# Fitting a nanobody to the helices and strands of a PepSY domain

A phenylalanine on one of the target's helices was the only one in a site that otherwise mixed aliphatic and charged side chains and spread onto neighbouring strands. The target was a PepSY domain-containing protein from Rhodovarius crocodyli, and the binder a nanobody. All structures and binding outcomes here were computed predictions, and none was measured.

Target: MRRMLTIAGMGTLLLLGATHLAPAADDHERARRAFEAGEIRSLAEILTTVEERYLGRVIEAELEREDGIWQYEIKVQPPTGRPYKVEVNATTGEILRASGQAQERPR

Starting nanobody: EVQLVESGGGLVQAGGSLRLSCAASGSISNILAMGWYRQAPGKQRVVVASIDSFGFISYSNSVKGRFTISRDNAKNTVYLQMNSLKPEDTAVYYCWLWGIASGSYWGQGTQVTVSS

Backbone model:
């Protein structure tokens, strides 16, 4: 089962305070403990890595645990075309895959 | 357009303290991350401290325990409290922020010089 921690463009915590979100608190706490244990690299490091390789502006970042691996799912809006996704191993910083019409920077 | 205005740099003796602040002016929707980089003479710019939209705070190993990042969410302002300063902390300190859909922004930098 896939667990997702999404913080995407929501400007106010008051909108996120709905009682229906109790399971999301467990997911956030698990991610926080993993980050404090050094298992998750900072988002700043990940954003830098993605922008060095891919064209566009980041519009969403999700942190999730899939198949025993912490990964960032980064949604990028390129200068032209539809948004695409870059998935990054949150522990190693390695790009796992890019899906959609991903646009790499020229070398 | 967003502008970042840094303040608080200067000359200080080793063991001393400084507090940097960085205020964002202009209209920014949500912020993915914000923090501080520094660049020492002849070296590459490196991350010092960051705080992100997940609520996670990160420090480089060289400053952990001595520096503290904090933010005022209502003012889009980030602070760096620097204690127990060492000569190797001498650098230009840059505030940065990463806005959702707006990209990254950098301040002009503020010089911190730590004399022995």
């Amino acid at each position: 089962m896939r667990r997702m921690l999404t913080i995407a463009g929501m400007g106010t915590l008051l909108l996120l305070g709905a009682t229906h979100l109790a399971p999301a608190a467990d997911d956030h706490e698990r991610a926080r403990r993993a980050f404090e244990a050094g298992e998750i690299r900072s988002l700043a490091e990940i954003l830098t890595t993605v922008e060095e390789r891919y064209l566009g502006r980041v519009i969403e970042a999700e942190l999730e645990r899939e198949d025993g691996i912490w990964q960032y799912e980064i949604k990028v809006q390129p200068p032209t075309g539809r948004p695409y996704k870059v998935e990054v191993n949150a522990t190693t910083g390695e790009i796992l895959r890019a899906s959609g019409q991903a646009q790499e920077r020229p070398r | 357009e967003v502008q970042l205005v840094e303040s608080g740099g200067g000359l200080v003796q080793a063991g001393g303290s400084l507090r940097l602040s960085c205020a964002a002016s202009g209209s920014i929707s949500n912020i993915l991350a914000m923090g501080w980089y520094r660049q020492a003479p002849g070296k590459q710019r490196v991350v010092v401290a960051s705080i992100d939209s997940f609520g996670f705070i990160s420090y480089s190993n060289s400053v952990k325990g001595r520096f503290t990042i904090s933010r005022d969410n209502a003012k889009n302002t980030v602070y760096l409290q620097m204690n127990s300063l060492k000569p190797e902390d001498t650098a230009v300190y840059y505030c940065w922020l990463w806005g959702i859909a707006s990209g990254s922004y950098w301040g002009q930098g503020t010089q911190v010089t730590v004399s022995s």

Numbering runs sequentially along each chain, without an antibody scheme. At the start, the nanobody's CDR2 laid F56 against that phenylalanine, target F35, and F54 against target L43 and residues A61 to L63. CDR3 reached from target helix residues A44, L47, T48 and E51 to strand residues R57 to I59. Each mutant was made from the running best and compared with it.

## CDR3 along the target strand

G99I with I100A gave a predicted gain, and both were carried forward. Binder position 99 went from grazing target V58 to having no stable contact, while A100 still touched target I59 as the isoleucine had. Some contacts near the target's N-terminus disappeared, so the contacts did not explain the gain.

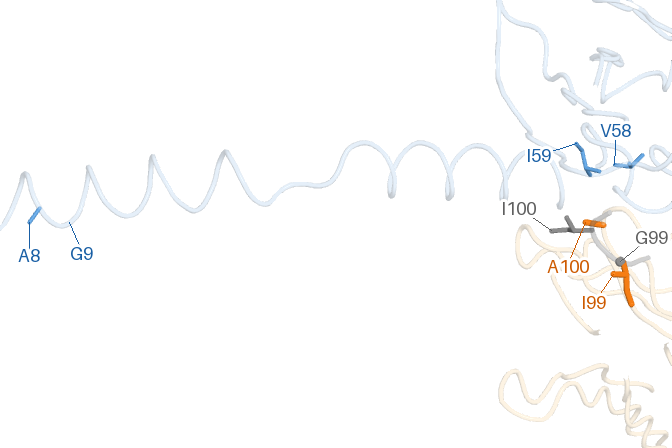
G99I and I100A near target V58 and I59, with old side chains gray, new ones orange and target residues blue. Each close-up shows one of several predicted models, with close polar atoms joined by dashes; the description keeps to bonds found in a majority of the models.

W98I, A100I and A101S together made a poorer predicted binder. The tryptophan had spanned target L47, T48 and E51, whereas isoleucine reached only L47 and V58. Positions 100 and 101 kept their contacts, so the reduced coverage of the helix was a plausible cause.

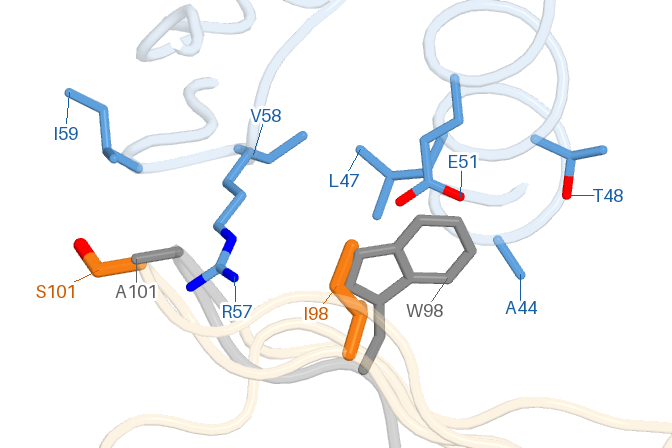
W98I and A101S beside target L47, T48, E51 and V58.

## Position 56 and the helix carrying F35

With L32V and F56W, the modelled interaction got much weaker. Binder L32 had rested on target L47 and V58, but the shorter valine only skimmed I7 and L43. W56 kept target A31, R32 and F35 while losing H28 and L63. The nanobody also settled differently, and either replacement could have caused that.

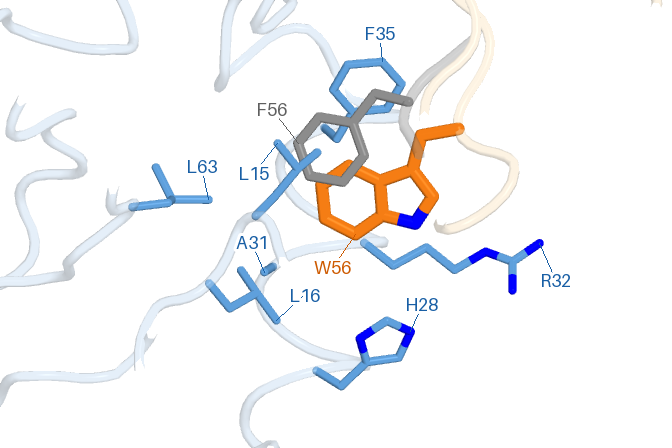
F56W among target H28, A31, R32, F35 and L63.

F56L plus A101W produced a large predicted loss. Of the target residues the phenyl ring had covered, leucine retained only F35, suggesting that greasiness alone was not enough here. W101 kept the backbone hydrogen bond to target V58 and added contacts with I59 and Q77, without rescuing the mutant.

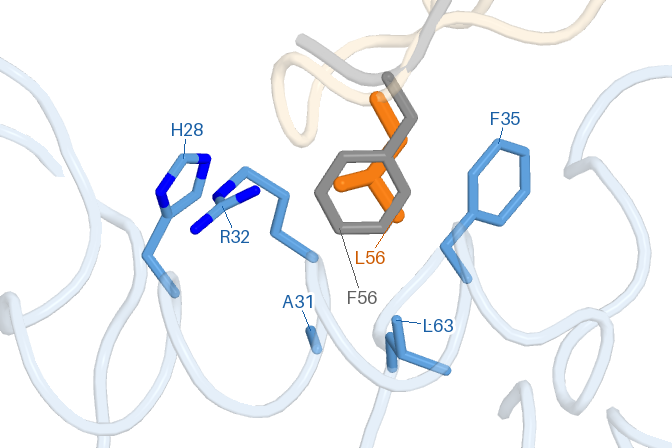
F56L facing target H28, A31, R32, F35 and L63.

## Positions 98 and 101, between helix and strand

S29T and A101G left predicted binding about the same, and neither was kept. Binder position 29 had no lasting target contact either way. Glycine preserved the bond from position 101 to target V58, which joined the two backbones and needed no side chain.

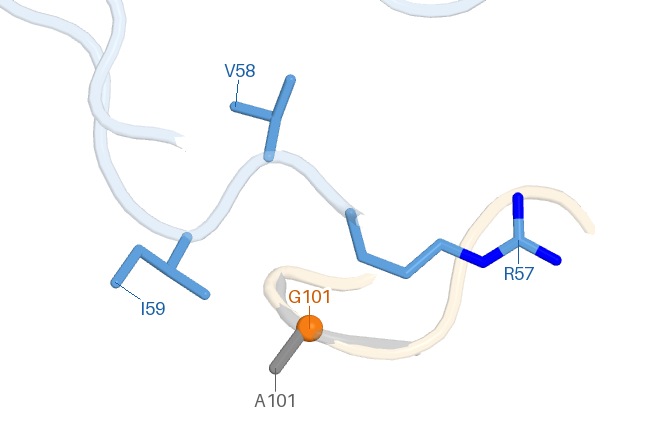
A101G alongside target R57, V58 and I59.

The mutant carrying D52S, W98Y and A101G was predicted to bind more tightly and became the running best. Tyrosine gave up target T48 but lay against L47, E51 and V58, hydrogen bonding to both E51 and the V58 backbone. A ring with a polar tip seemed well suited to linking helix and strand. S52 kept the contact with target L43 while removing a charge beside that leucine, which may also have helped, and G101 kept its backbone bond.

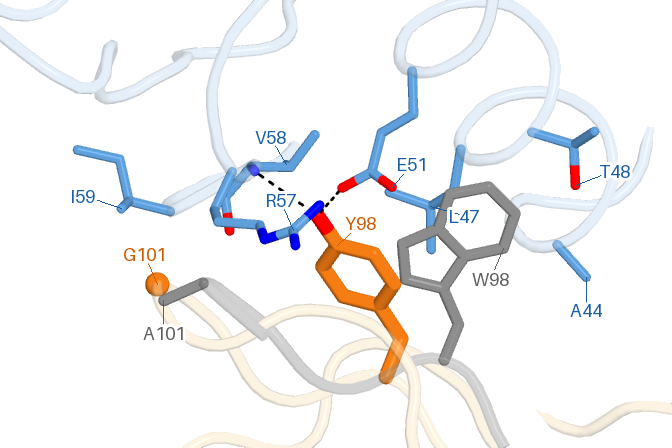
W98Y and A101G near target L47, E51 and V58.

S50N, Y98F and G101P made the modelled interaction far weaker. F98 touched the same target residues as tyrosine but, lacking the hydroxyl, lost both hydrogen bonds. Proline, which has no backbone NH, lost position 101's bond to target V58. These polar losses probably outweighed N50's closer contact with target A44.

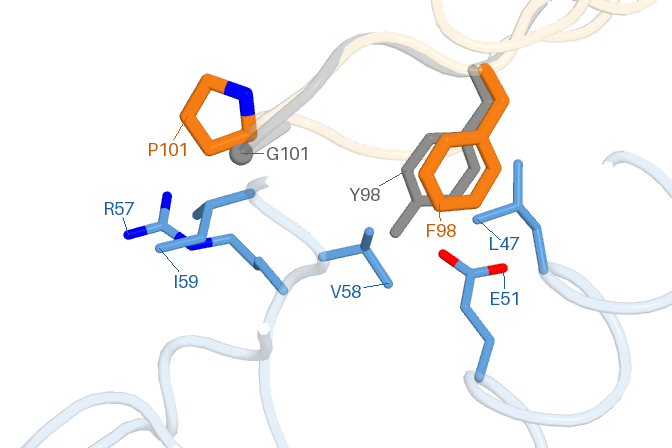
Y98F and G101P beside target L47, E51 and V58.

I57Y with Y98L was a much poorer predicted binder. Binder position 57 only brushed target F35 before and after. L98 held on to target V58 but lost L47, E51 and the hydrogen bonds, and binder L32 came away from L47 and V58. The smaller side chain apparently could not bridge helix and strand.

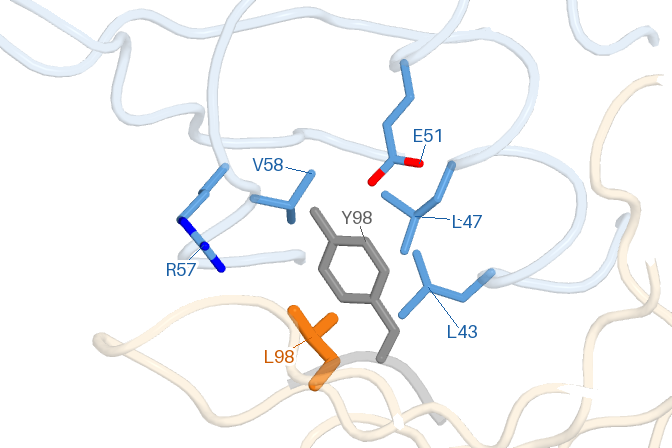
Y98L near target L47, E51 and V58.

## The CDR2 rings and the flanks of CDR3

F56Y and I99Y brought a predicted loss. Y56 kept the ring's contacts with target H28, A31, R32 and F35 and added a hydrogen bond to H28, while position 99 still just grazed target V58. The contacts offered no clear reason, but an extra hydrogen bond evidently did not guarantee a gain.

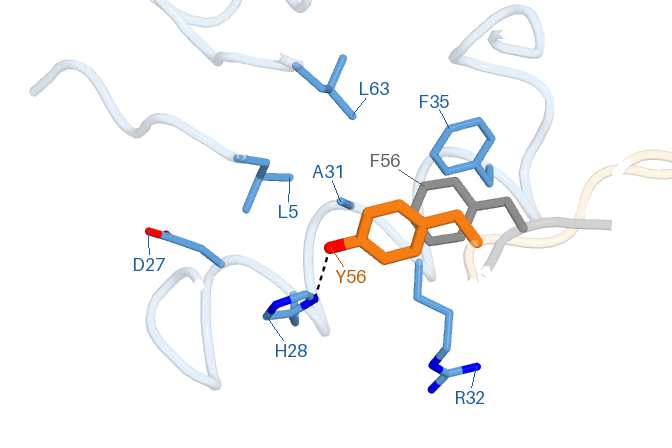
F56Y against target H28, A31, R32 and F35.

Combining I51V, F54I and S102Q weakened the modelled interaction. F54 had touched target L5, I7, L43, A61, E62, L63 and Y72; isoleucine reached only I7, and the nanobody changed position. V51 skimmed target M10 and the Q102 backbone bonded to target R57, probably small compensation for the missing ring.

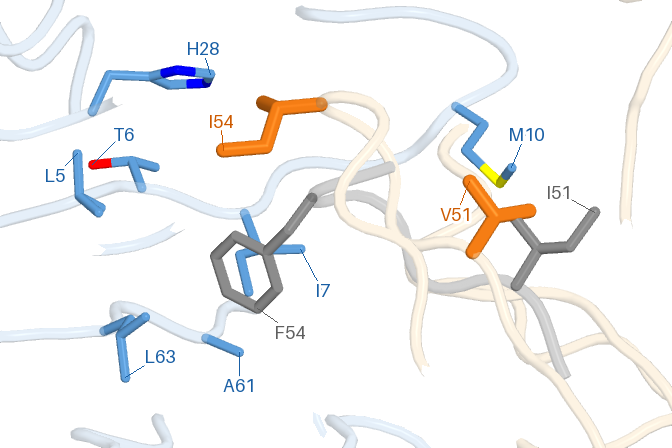
F54I and I51V near target I7, M10, A61 and L63.

After Y98G and G103L, the nanobody was predicted to bind far more weakly. Glycine left position 98 without any stable target contact. L103 leaned on target R57 and binder S104 picked up a hydrogen bond to target E51, but these additions apparently could not replace the tyrosine.

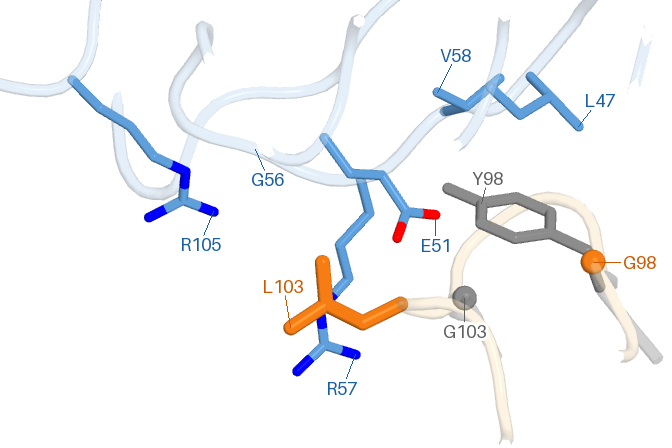
Y98G and G103L near target L47, E51, R57 and V58.

S53V together with S102R yielded a better predicted binder, and both joined the running best. S53 had lightly touched target I7, G9 and L43, and valine brushed only L43. Position 102 stayed in glancing contact with target R57. Nothing in these contacts accounted for the gain or singled out either replacement.

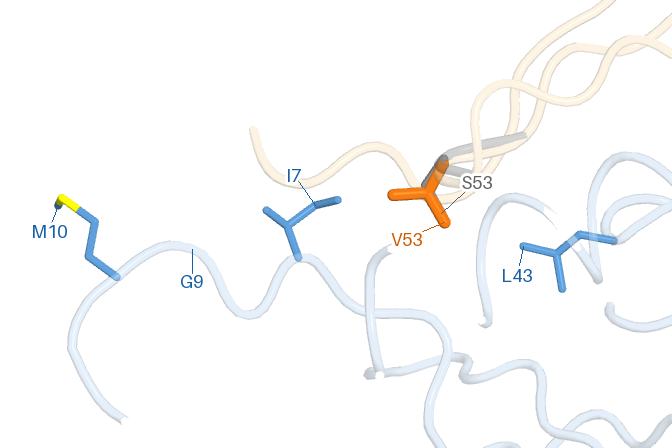
S53V near target I7, G9, M10 and L43.

## Positions 52 to 56 around L43

L32F, F54A and G101Y caused a large predicted loss. Alanine gave up the ring's contacts around target L43, L63 and Y72 and only grazed I7. Binder F32 left target L47 to lie along V58, I59 and E60, while Y101 kept its backbone bond and touched I59. The nanobody sat differently, plausibly because an anchor at position 54 had gone.

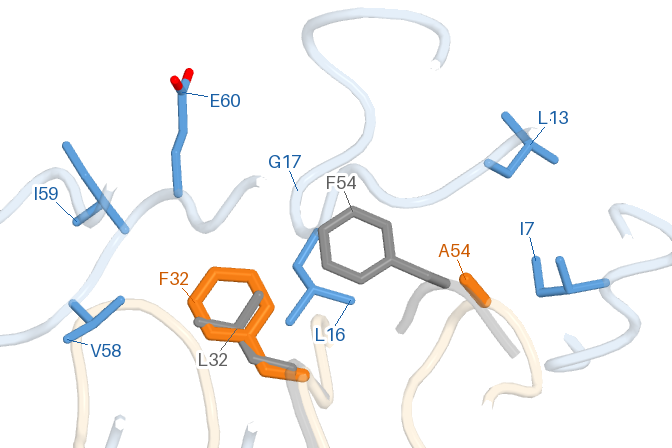
F54A and L32F near target I7 and V58 to E60, with the old binder overlaid on the new pose.

With S52Q and R102Q, predicted binding got weaker. Serine had touched only target L43; Q52 also reached F35 and S42 and hydrogen bonded to the backbone of L43 and A44. The Q102 backbone bonded to target R57. More contacts thus came with a poorer result, perhaps reflecting the cost of burying an amide or the removal of the arginine.

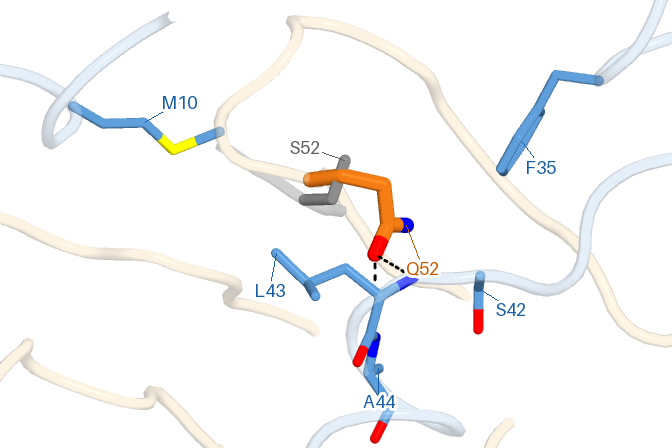
Target F35, S42, L43 and A44 around S52Q.

F54Y and R102K made no real difference to the modelled interaction and were not adopted. Y54 stayed against target L43, L63 and Y72 and hydrogen bonded to the A61 backbone, though it lost L5 and E62. K102 grazed target R57 as arginine had. Keeping a ring at position 54 appeared sufficient, with or without a hydroxyl.

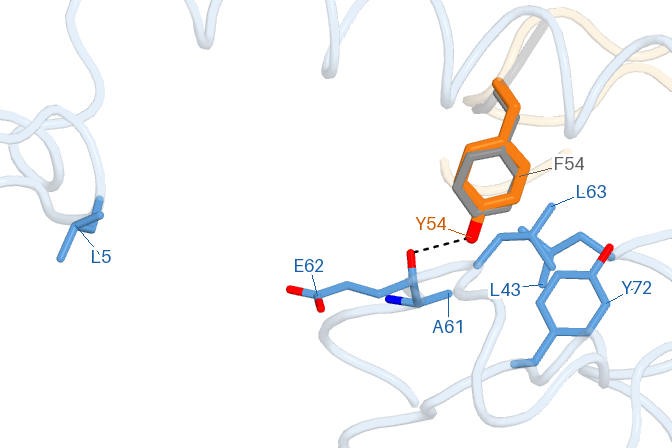
F54Y among target L43, A61, L63 and Y72.

F54I paired with F56E was predicted to bind much more weakly. I54 again reached only target I7. E56 retained target F35 but lost L5, H28, A31 and R32, so the nearby arginine gave the new negative charge no partner. Removing both rings probably stripped CDR2 of most of its grip.

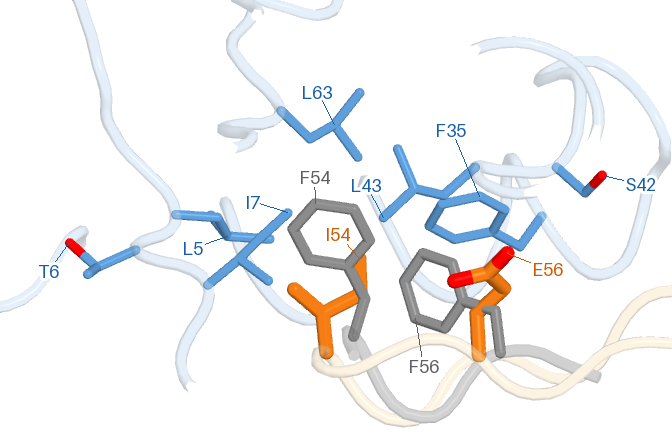
F54I and F56E near target I7, F35, L43 and L63.

## What this target wanted from a binder

The overall best carried D52S, S53V, W98Y, G99I, I100A, A101G and S102R. It was a far better predicted binder than the start, with a confidently modelled interface.

Final nanobody: EVQLVESGGGLVQAGGSLRLSCAASGSISNILAMGWYRQAPGKQRVVVASISVFGFISYSNSVKGRFTISRDNAKNTVYLQMNSLKPEDTAVYYCWLYIAGRGSYWGQGTQVTVSS

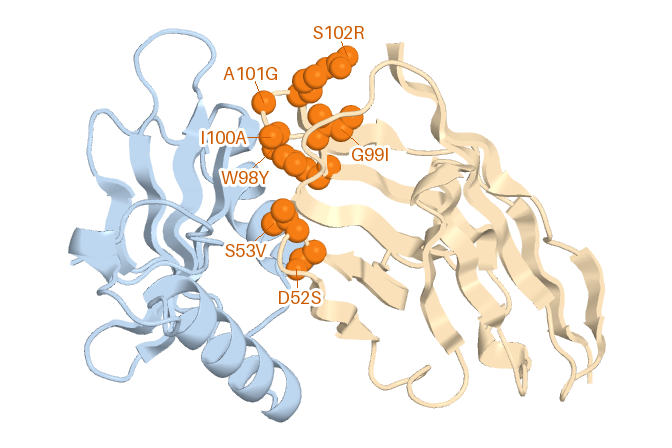
The final complex, with the target pale blue, the binder pale orange and side chains that differ from the start as orange spheres.

Every mutant combined replacements, so preferences at single positions remained inferences. The predictions favored aromatic anchors at binder positions 54, 56 and 98. Position 54 suited phenylalanine or tyrosine against target L43, L63 and Y72. Position 56 did best as phenylalanine along the target helix from H28 to F35. Position 98 did best as tyrosine, covering target L47 and hydrogen bonding to E51 and the V58 backbone.

Around those anchors, the predictions favored binder L32 against target L47 and V58, a small serine at 52 beside target L43, and alanine at 100 against target I59. Binder W96, never varied, covered target A44 and L47. Position 101 needed its backbone free to bond to target V58, which glycine allowed. The predictions argued against proline there, against aliphatic or acidic substitutes for the rings, and against trading an anchor for extra contacts at the edge of the site.